Target, a tetratricopeptide repeat protein from Streptomyces: MIHAKLGDLTAAEEHLHLALDIHGLDRKRTRAIVLADLGHVQLKRGNSETALATWREFLDCADGVQSVRINDGLTNIAARVTSMPDSRAAAELGERIAARA

Starting nanobody, numbered sequentially like the target: QVQLVESGGGLVQAGGSLRLSCAASGSTSSIDAMGWYRQAPGKQRDFLAVIFSNGLIVYADSVKGRFTISRDNAKNTAYLQMNSLKVEDTAVYYCAANNFRGGGRRYWGQGTQVTVSS

Here is the predicted structure of the unmutated complex.
Amino acid sequence: MIHAKLGDLTAAEEHLHLALDIHGLDRKRTRAIVLADLGHVQLKRGNSETALATWREFLDCADGVQSVRINDGLTNIAARVTSMPDSRAAAELGERIAARA
Amino acid sequence: QVQLVESGGGLVQAGGSLRLSCAASGSTSSIDAMGWYRQAPGKQRDFLAVIFSNGLIVYADSVKGRFTISRDNAKNTAYLQMNSLKVEDTAVYYCAANNFRGGGRRYWGQGTQVTVSS
Repeated sequence: MIHAKLGDLTAAEEHLHLALDIHGLDRKRTRAIVLADLGHVQLKRGNSETALATWREFLDCADGVQSVRINDGLTNIAARVTSMPDSRAAAELGERIAARA
Repeated sequence: QVQLVESGGGLVQAGGSLRLSCAASGSTSSIDAMGWYRQAPGKQRDFLAVIFSNGLIVYADSVKGRFTISRDNAKNTAYLQMNSLKVEDTAVYYCAANNFRGGGRRYWGQGTQVTVSS
């Protein structure tokens, strides 16, 4: 897990982008875990639209994948989406989360 | 189009328990998630717990293990069981409901006061 508590959100975001460059589509589980963390860092930096786009990609990567780390990422995203200001992007994520089996 | 009414608040001694209820009425088939928040005087409204229609439950770290959210779909009612209450849990507790399919509209109750005395 990449630690957003390092106190330097810029460095954390740079590290997460590097991890995405390393982990391709054939590593869906690992990529999804990185995307979940990246979205949280982006949100903490005030980039809520970017975070929502990143989490849409998380859901795409997580489709059909079962793991504790994916479920942890999903639960953290779910909490943020239910508490964010109303928007179409947040609503689309919430709907996908509610529909996930 | 969705109305939420909280109940169950009150005065309780530290270490005690309370159960909050949130009854939803109106267009309740559109509710995808129900959650609980609280706001102490002079502080921001804090997320506590949410339950999704698919059964997914999320808790804030500050209340995990002490608070339990549940939902009775037949009654369109969410509950928050609060155990081992502390003075710092004193706040107005708000129920919220999310309708993601209708553009992400979130509905709020009027709140119920919980006061924990030492």

The structures and changes in binding described here are all computed predictions, not measurements.

## Asn54 to Met

Substituting Asn54 with Met in CDR2 gives a far poorer predicted binder. Asn54 hydrogen-bonds to the target backbone at Ile97, Ala98 and Arg100, where a helix ends. Methionine's side chain cannot replace these bonds, which may be why the variant has no reliable binding pose. The starting design remains the current lead.

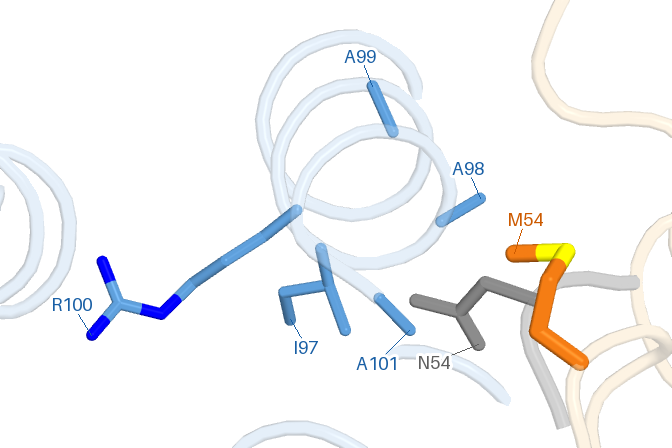
Asn54 to Met near target Ile97, Ala98 and Arg100, with the old side chain gray, the new one orange and target residues blue. Here and below, any dashes link polar atoms that lie close in one sampled model; the discussion ignores those that don't recur across predictions.

## Asp32 to Gly

With Asp32 changed to Gly in CDR1, the variant ranks better and becomes the current lead. Asp32 lies against target Ala98, which glycine only grazes. The binder's Phe100 gives up target Val81 for Ala98, and its Arg101 gains a salt bridge to target Glu95. Removing a charge from beside a nonpolar residue may let CDR3 settle more comfortably.

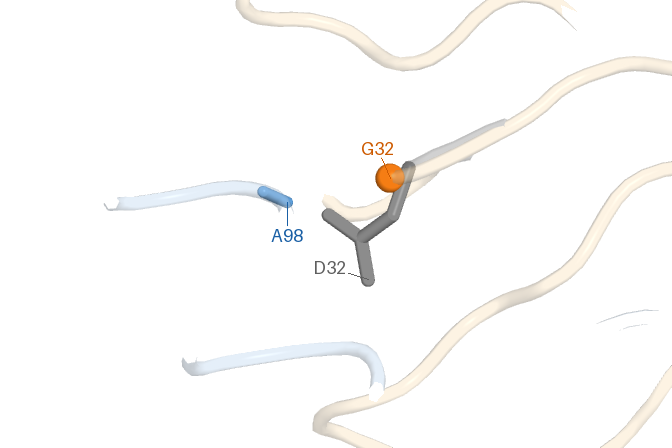
Asp32 to Gly beside target Ala98.

## Phe100 to Arg

The substitution of Phe100 to Arg in CDR3 ranks far worse. The phenyl ring rests on a target helix at Ala91, Gly94, Glu95 and Ala98, whereas the arginine variant cannot be placed with confidence. The small residues there probably expose a surface better suited to a flat ring than to a flexible, charged chain.

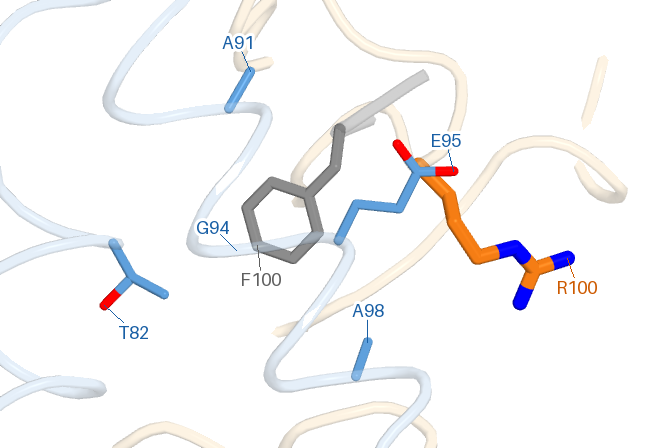
Phe100 to Arg, overlaid on the earlier pose, with target Ala91, Gly94, Glu95 and Ala98.

## Phe100 to Trp, Gly104 to Ser

Two CDR3 substitutions, Phe100 to Trp and Gly104 to Ser, yield a poorer predicted binder. Tryptophan covers much the same patch, reaching target Val81 and Thr82 but leaving Ala98. Serine, like glycine, only skims the target around Asp86 and Ala91. The larger ring may fit less well, but either change could be responsible.

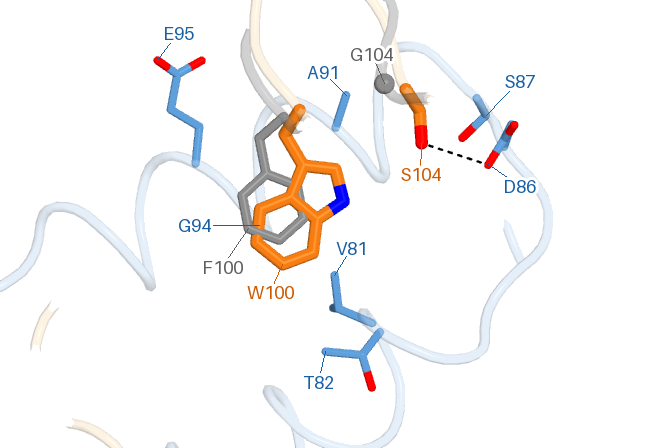
Phe100 to Trp and Gly104 to Ser, with target Val81, Thr82, Asp86, Ala91 and Glu95.

## Leu56 to Ile, Gly104 to Asn

Combining Leu56 to Ile in CDR2 with Gly104 to Asn also ranks worse. Both old residues make only light contact. Ile56 now meets target Leu74, while Asn104 bonds to the target backbone at Val81 and Met84 and lies against Ala90 and Ala91. However, the binder's Phe47 loses target Ala79, and its Arg106 loses a backbone bond to target Asp86. New contacts may come at the expense of existing ones.

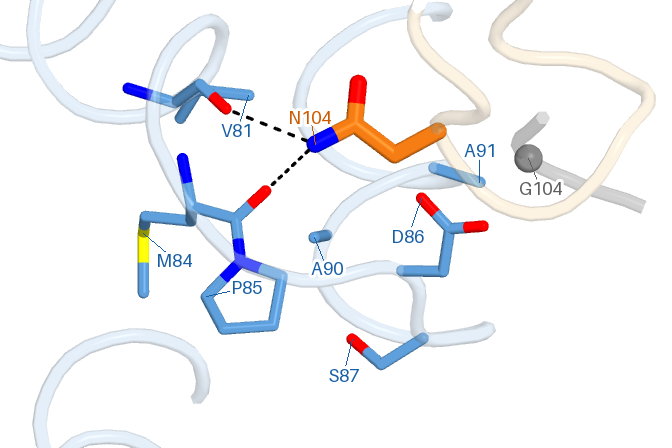
Gly104 to Asn among target Val81, Met84, Ala90 and Ala91.

## Phe52 to Tyr, Gly104 to Ile

The variant carrying Phe52 to Tyr in CDR2 and Gly104 to Ile is predicted to bind more tightly, and both substitutions enter the current lead. Tyrosine keeps the ring's contacts with target Ala78, Thr82, Ile97 and Ala98, and its hydroxyl allows a hydrogen bond to the Ala78 backbone. Ile104 nestles against target Asp86, Ala90 and Ala91, bonding to Asp86 through its own backbone. Either could help, and this variant cannot separate them.

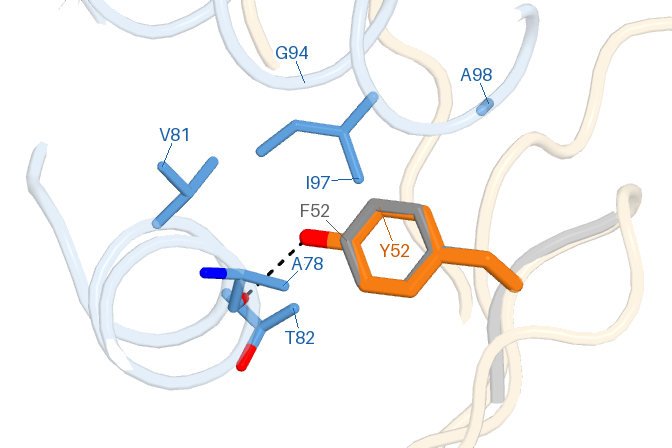
Phe52 to Tyr amid target Ala78, Thr82, Ile97 and Ala98.

## Val58 to Ala

Trimming Val58 to Ala in CDR2 produces a better predicted binder, which becomes the current lead. Valine touches target Thr75 and Ala79, while alanine keeps only Thr75. The binder's Leu56 now also settles against Thr75, suggesting that the smaller side chain gives this part of CDR2 room to fit the helix.

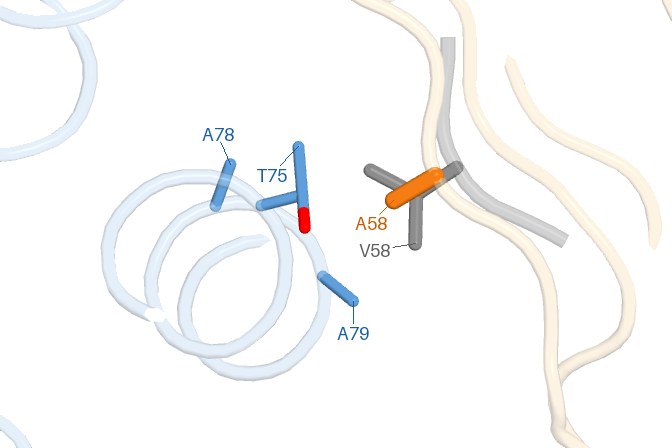
Val58 to Ala facing target Thr75 and Ala79.

## Ser53 to Asn, Ile104 to Leu

Pairing Ser53 to Asn in CDR2 with Ile104 to Leu ranks worse. Serine brushes target Ala98, and asparagine finds no consistent partner. Leu104 loses isoleucine's backbone bond and its contacts with target Ala90 and Ala91, scarcely reaching Asp86. That looser fit is a plausible cause, though Asn53 may contribute.

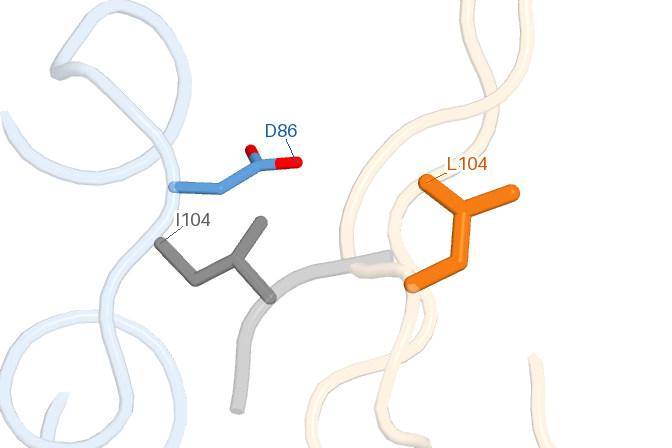
Ile104 to Leu near target Asp86, with the old binder overlaid on the new pose.

## Asn54 to Leu

Changing Asn54 to Leu makes the design a far poorer predicted binder. Leucine is close to asparagine in size but cannot make its bonds to the target backbone at Ile97 and Arg100, and no dependable pose emerges. Together with the methionine result, this suggests that the polar amide is what matters here.

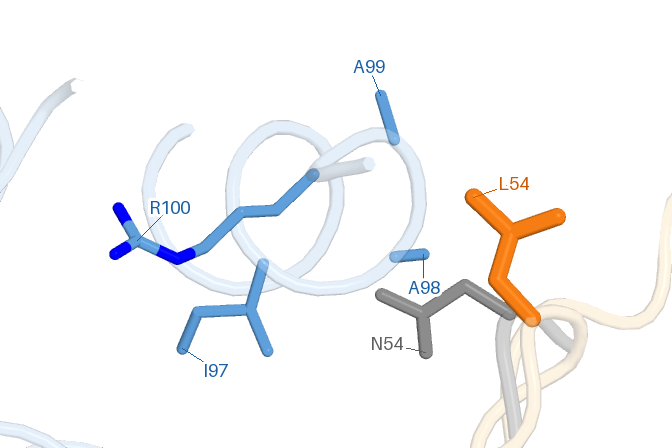
Asn54 to Leu, overlaid on the earlier pose, with target Ile97, Ala98 and Arg100.

## Tyr52 to Phe, Ala58 to Val

Reverting Tyr52 to Phe and Ala58 to Val gives a variant predicted to bind more weakly. The ring keeps its packing but loses the bond to target Ala78. Valine regains target Ala79, while the binder's Leu56 slips off Thr75. This agrees with the earlier preference for Ala58, but leaves the hydroxyl's own contribution unresolved.

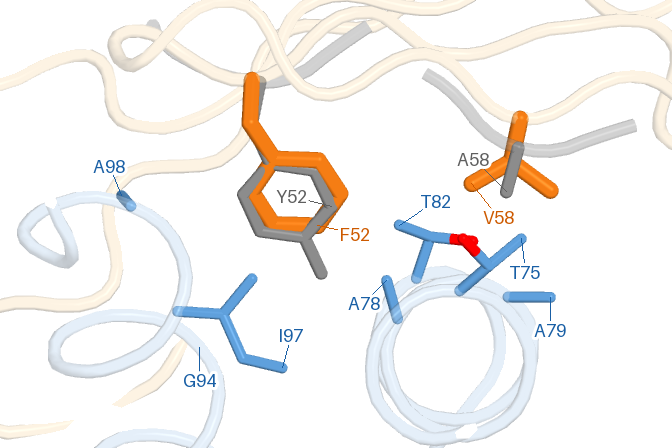
Tyr52 to Phe and Ala58 to Val, with target Thr75, Ala78, Ala79 and Thr82.

## Asn98 to Pro, Ile104 to Val

With Asn98 to Pro and Ile104 to Val, both in CDR3, the design ranks far worse. Asn98 has only a faint contact with target Thr82, and proline has no lasting one. Val104 keeps target Asp86 but trades Ala90 and Ala91 for Ser87 and Arg88, and the binder's Tyr52 loses Thr82. Proline restricts the backbone and may distort CDR3, although its effect is not isolated.

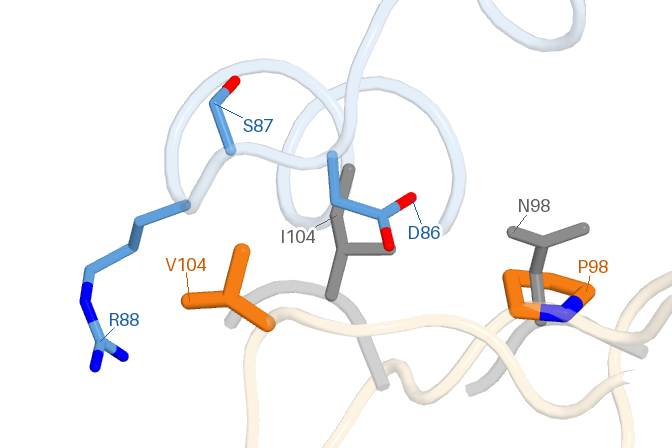
Ile104 to Val and Asn98 to Pro, with target Asp86, Ser87 and Arg88 and the old binder overlaid on the new pose.

## Ile104 to Gly

Returning Ile104 to Gly leaves the ranking essentially unchanged, and the current lead keeps isoleucine. Glycine gives up the backbone bond and close packing, just grazing target Asp86 and Ala91. Those contacts therefore seem dispensable, or are offset by small gains elsewhere. This points to Tyr52 as the likelier source of the earlier joint improvement.

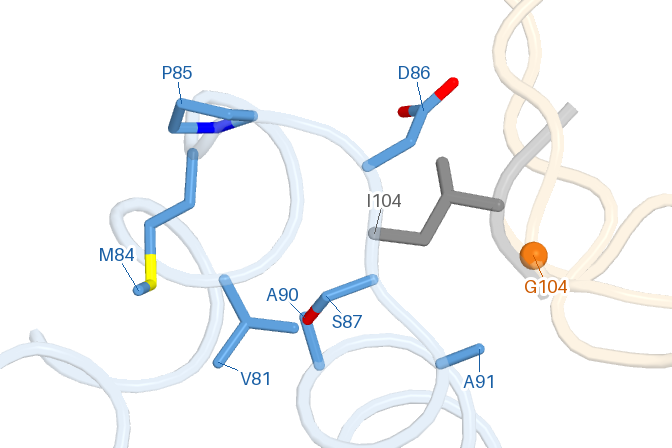
Ile104 to Gly near target Asp86, Ala90 and Ala91.

## Ile104 to Leu

On its own, Ile104 to Leu ranks worse. Leucine still lies against target Asp86 and Ala91, but loses Ala90 and the backbone bond. Since glycine gives up as much without penalty, lost contacts do not explain the result. Leucine's differently branched shape may be awkward here.

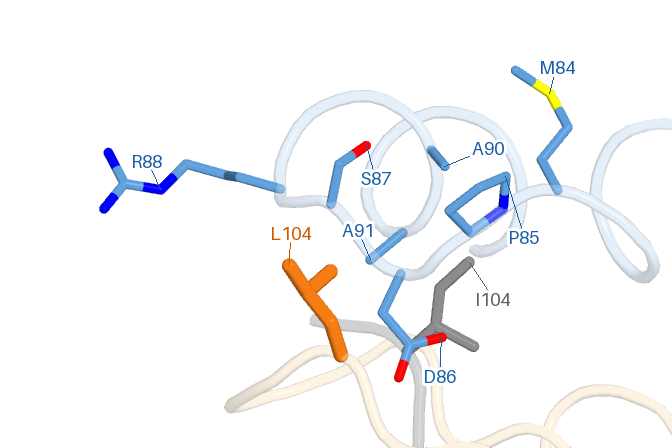
Ile104 to Leu beside target Asp86, Ala90 and Ala91.

## Ala33 to Ser, Arg101 to Gln

Predicted binding is far weaker with Ala33 to Ser in CDR1 and Arg101 to Gln in CDR3, and the pose becomes uncertain. In the current lead, these residues only lightly touch target Thr82 and Glu95, respectively, so contacts say little about the drop. Losing a positive charge near Glu95 or adding a hydroxyl near Thr82 could each be costly.

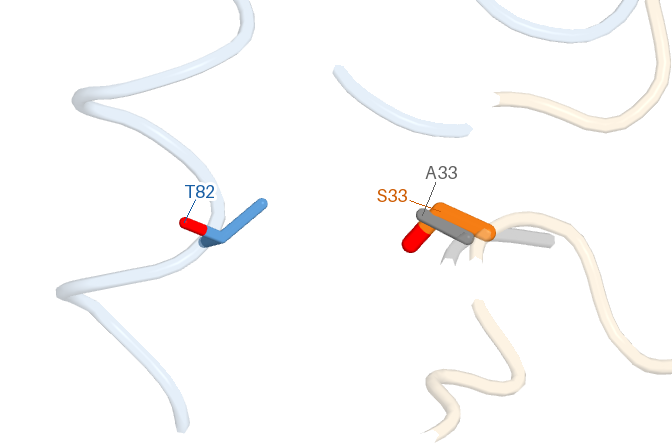
Ala33 to Ser near target Thr82.

## Ala58 to His

Enlarging Ala58 to His results in a poorer predicted binder. Where alanine simply touches target Thr75, histidine hydrogen-bonds to it and also reaches Asn76 and Ala79. Meanwhile, the binder's Val50 shifts from target Thr82 to Ala79. As with valine, extra bulk seems to disturb the neighbors' fit by more than its contacts repay.

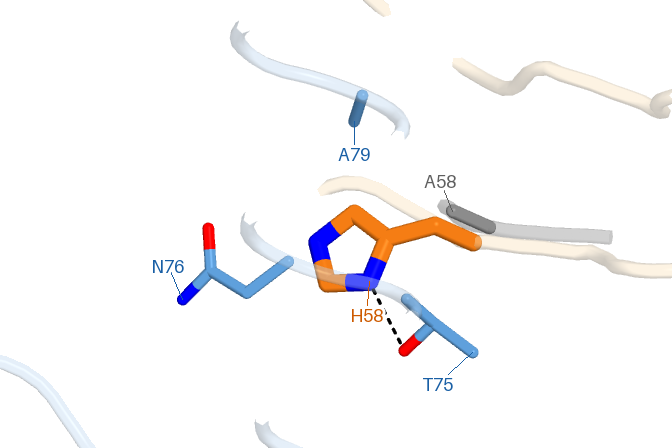
Ala58 to His against target Thr75, Asn76 and Ala79.

## Val50 to Tyr, Gly103 to Lys

Introducing Val50 to Tyr in CDR2 and Gly103 to Lys in CDR3 ranks far worse, with no trustworthy pose. Val50 sits against target Thr82, where a large ring may not fit. Gly103 lightly touches target Asp86 and Ala91, and lysine could restrict the loop's shape. Neither is tested alone.

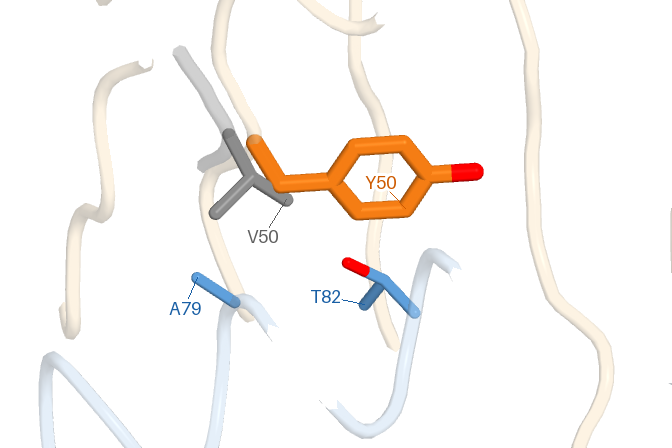
Val50 to Tyr near target Ala79 and Thr82.

## What this target wants

The best design carries Asp32 to Gly, Phe52 to Tyr, Val58 to Ala and Gly104 to Ile. It ranks far better than the start and has a confidently predicted interface.

Final sequence: QVQLVESGGGLVQAGGSLRLSCAASGSTSSIGAMGWYRQAPGKQRDFLAVIYSNGLIAYADSVKGRFTISRDNAKNTAYLQMNSLKVEDTAVYYCAANNFRGGIRRYWGQGTQVTVSS

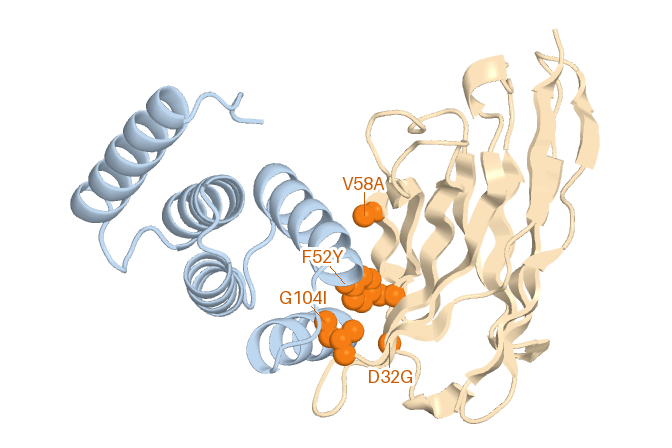
The final complex, with the target pale blue, the binder pale orange and side chains that differ from the start as orange spheres.

The predictions favor a binder that covers the target helices around Thr82 and Ala98 with rings and bonds to exposed backbone. Binder position 54 appears to need asparagine's amide for the helix end at target Ile97 and Arg100. Phenylalanine suits position 100, over target Ala91 and Gly94, and tyrosine is the likely preference at 52, bonding to target Ala78. The binder's Tyr37, Val50 and Arg106 surround target Thr82, with Phe47 and Leu56 further along that helix.

Small residues are favored at binder positions 32 and 58, and either isoleucine or glycine serves at 104. The predictions argue against hydrophobic replacements for Asn54, arginine at 100, bulk at 58 and leucine at 104. Proline at 98, tyrosine at 50, lysine at 103, serine at 33 and glutamine at 101 are suspect, though each is seen only in a pair. Extra contacts alone do not make a better predicted binder against this target.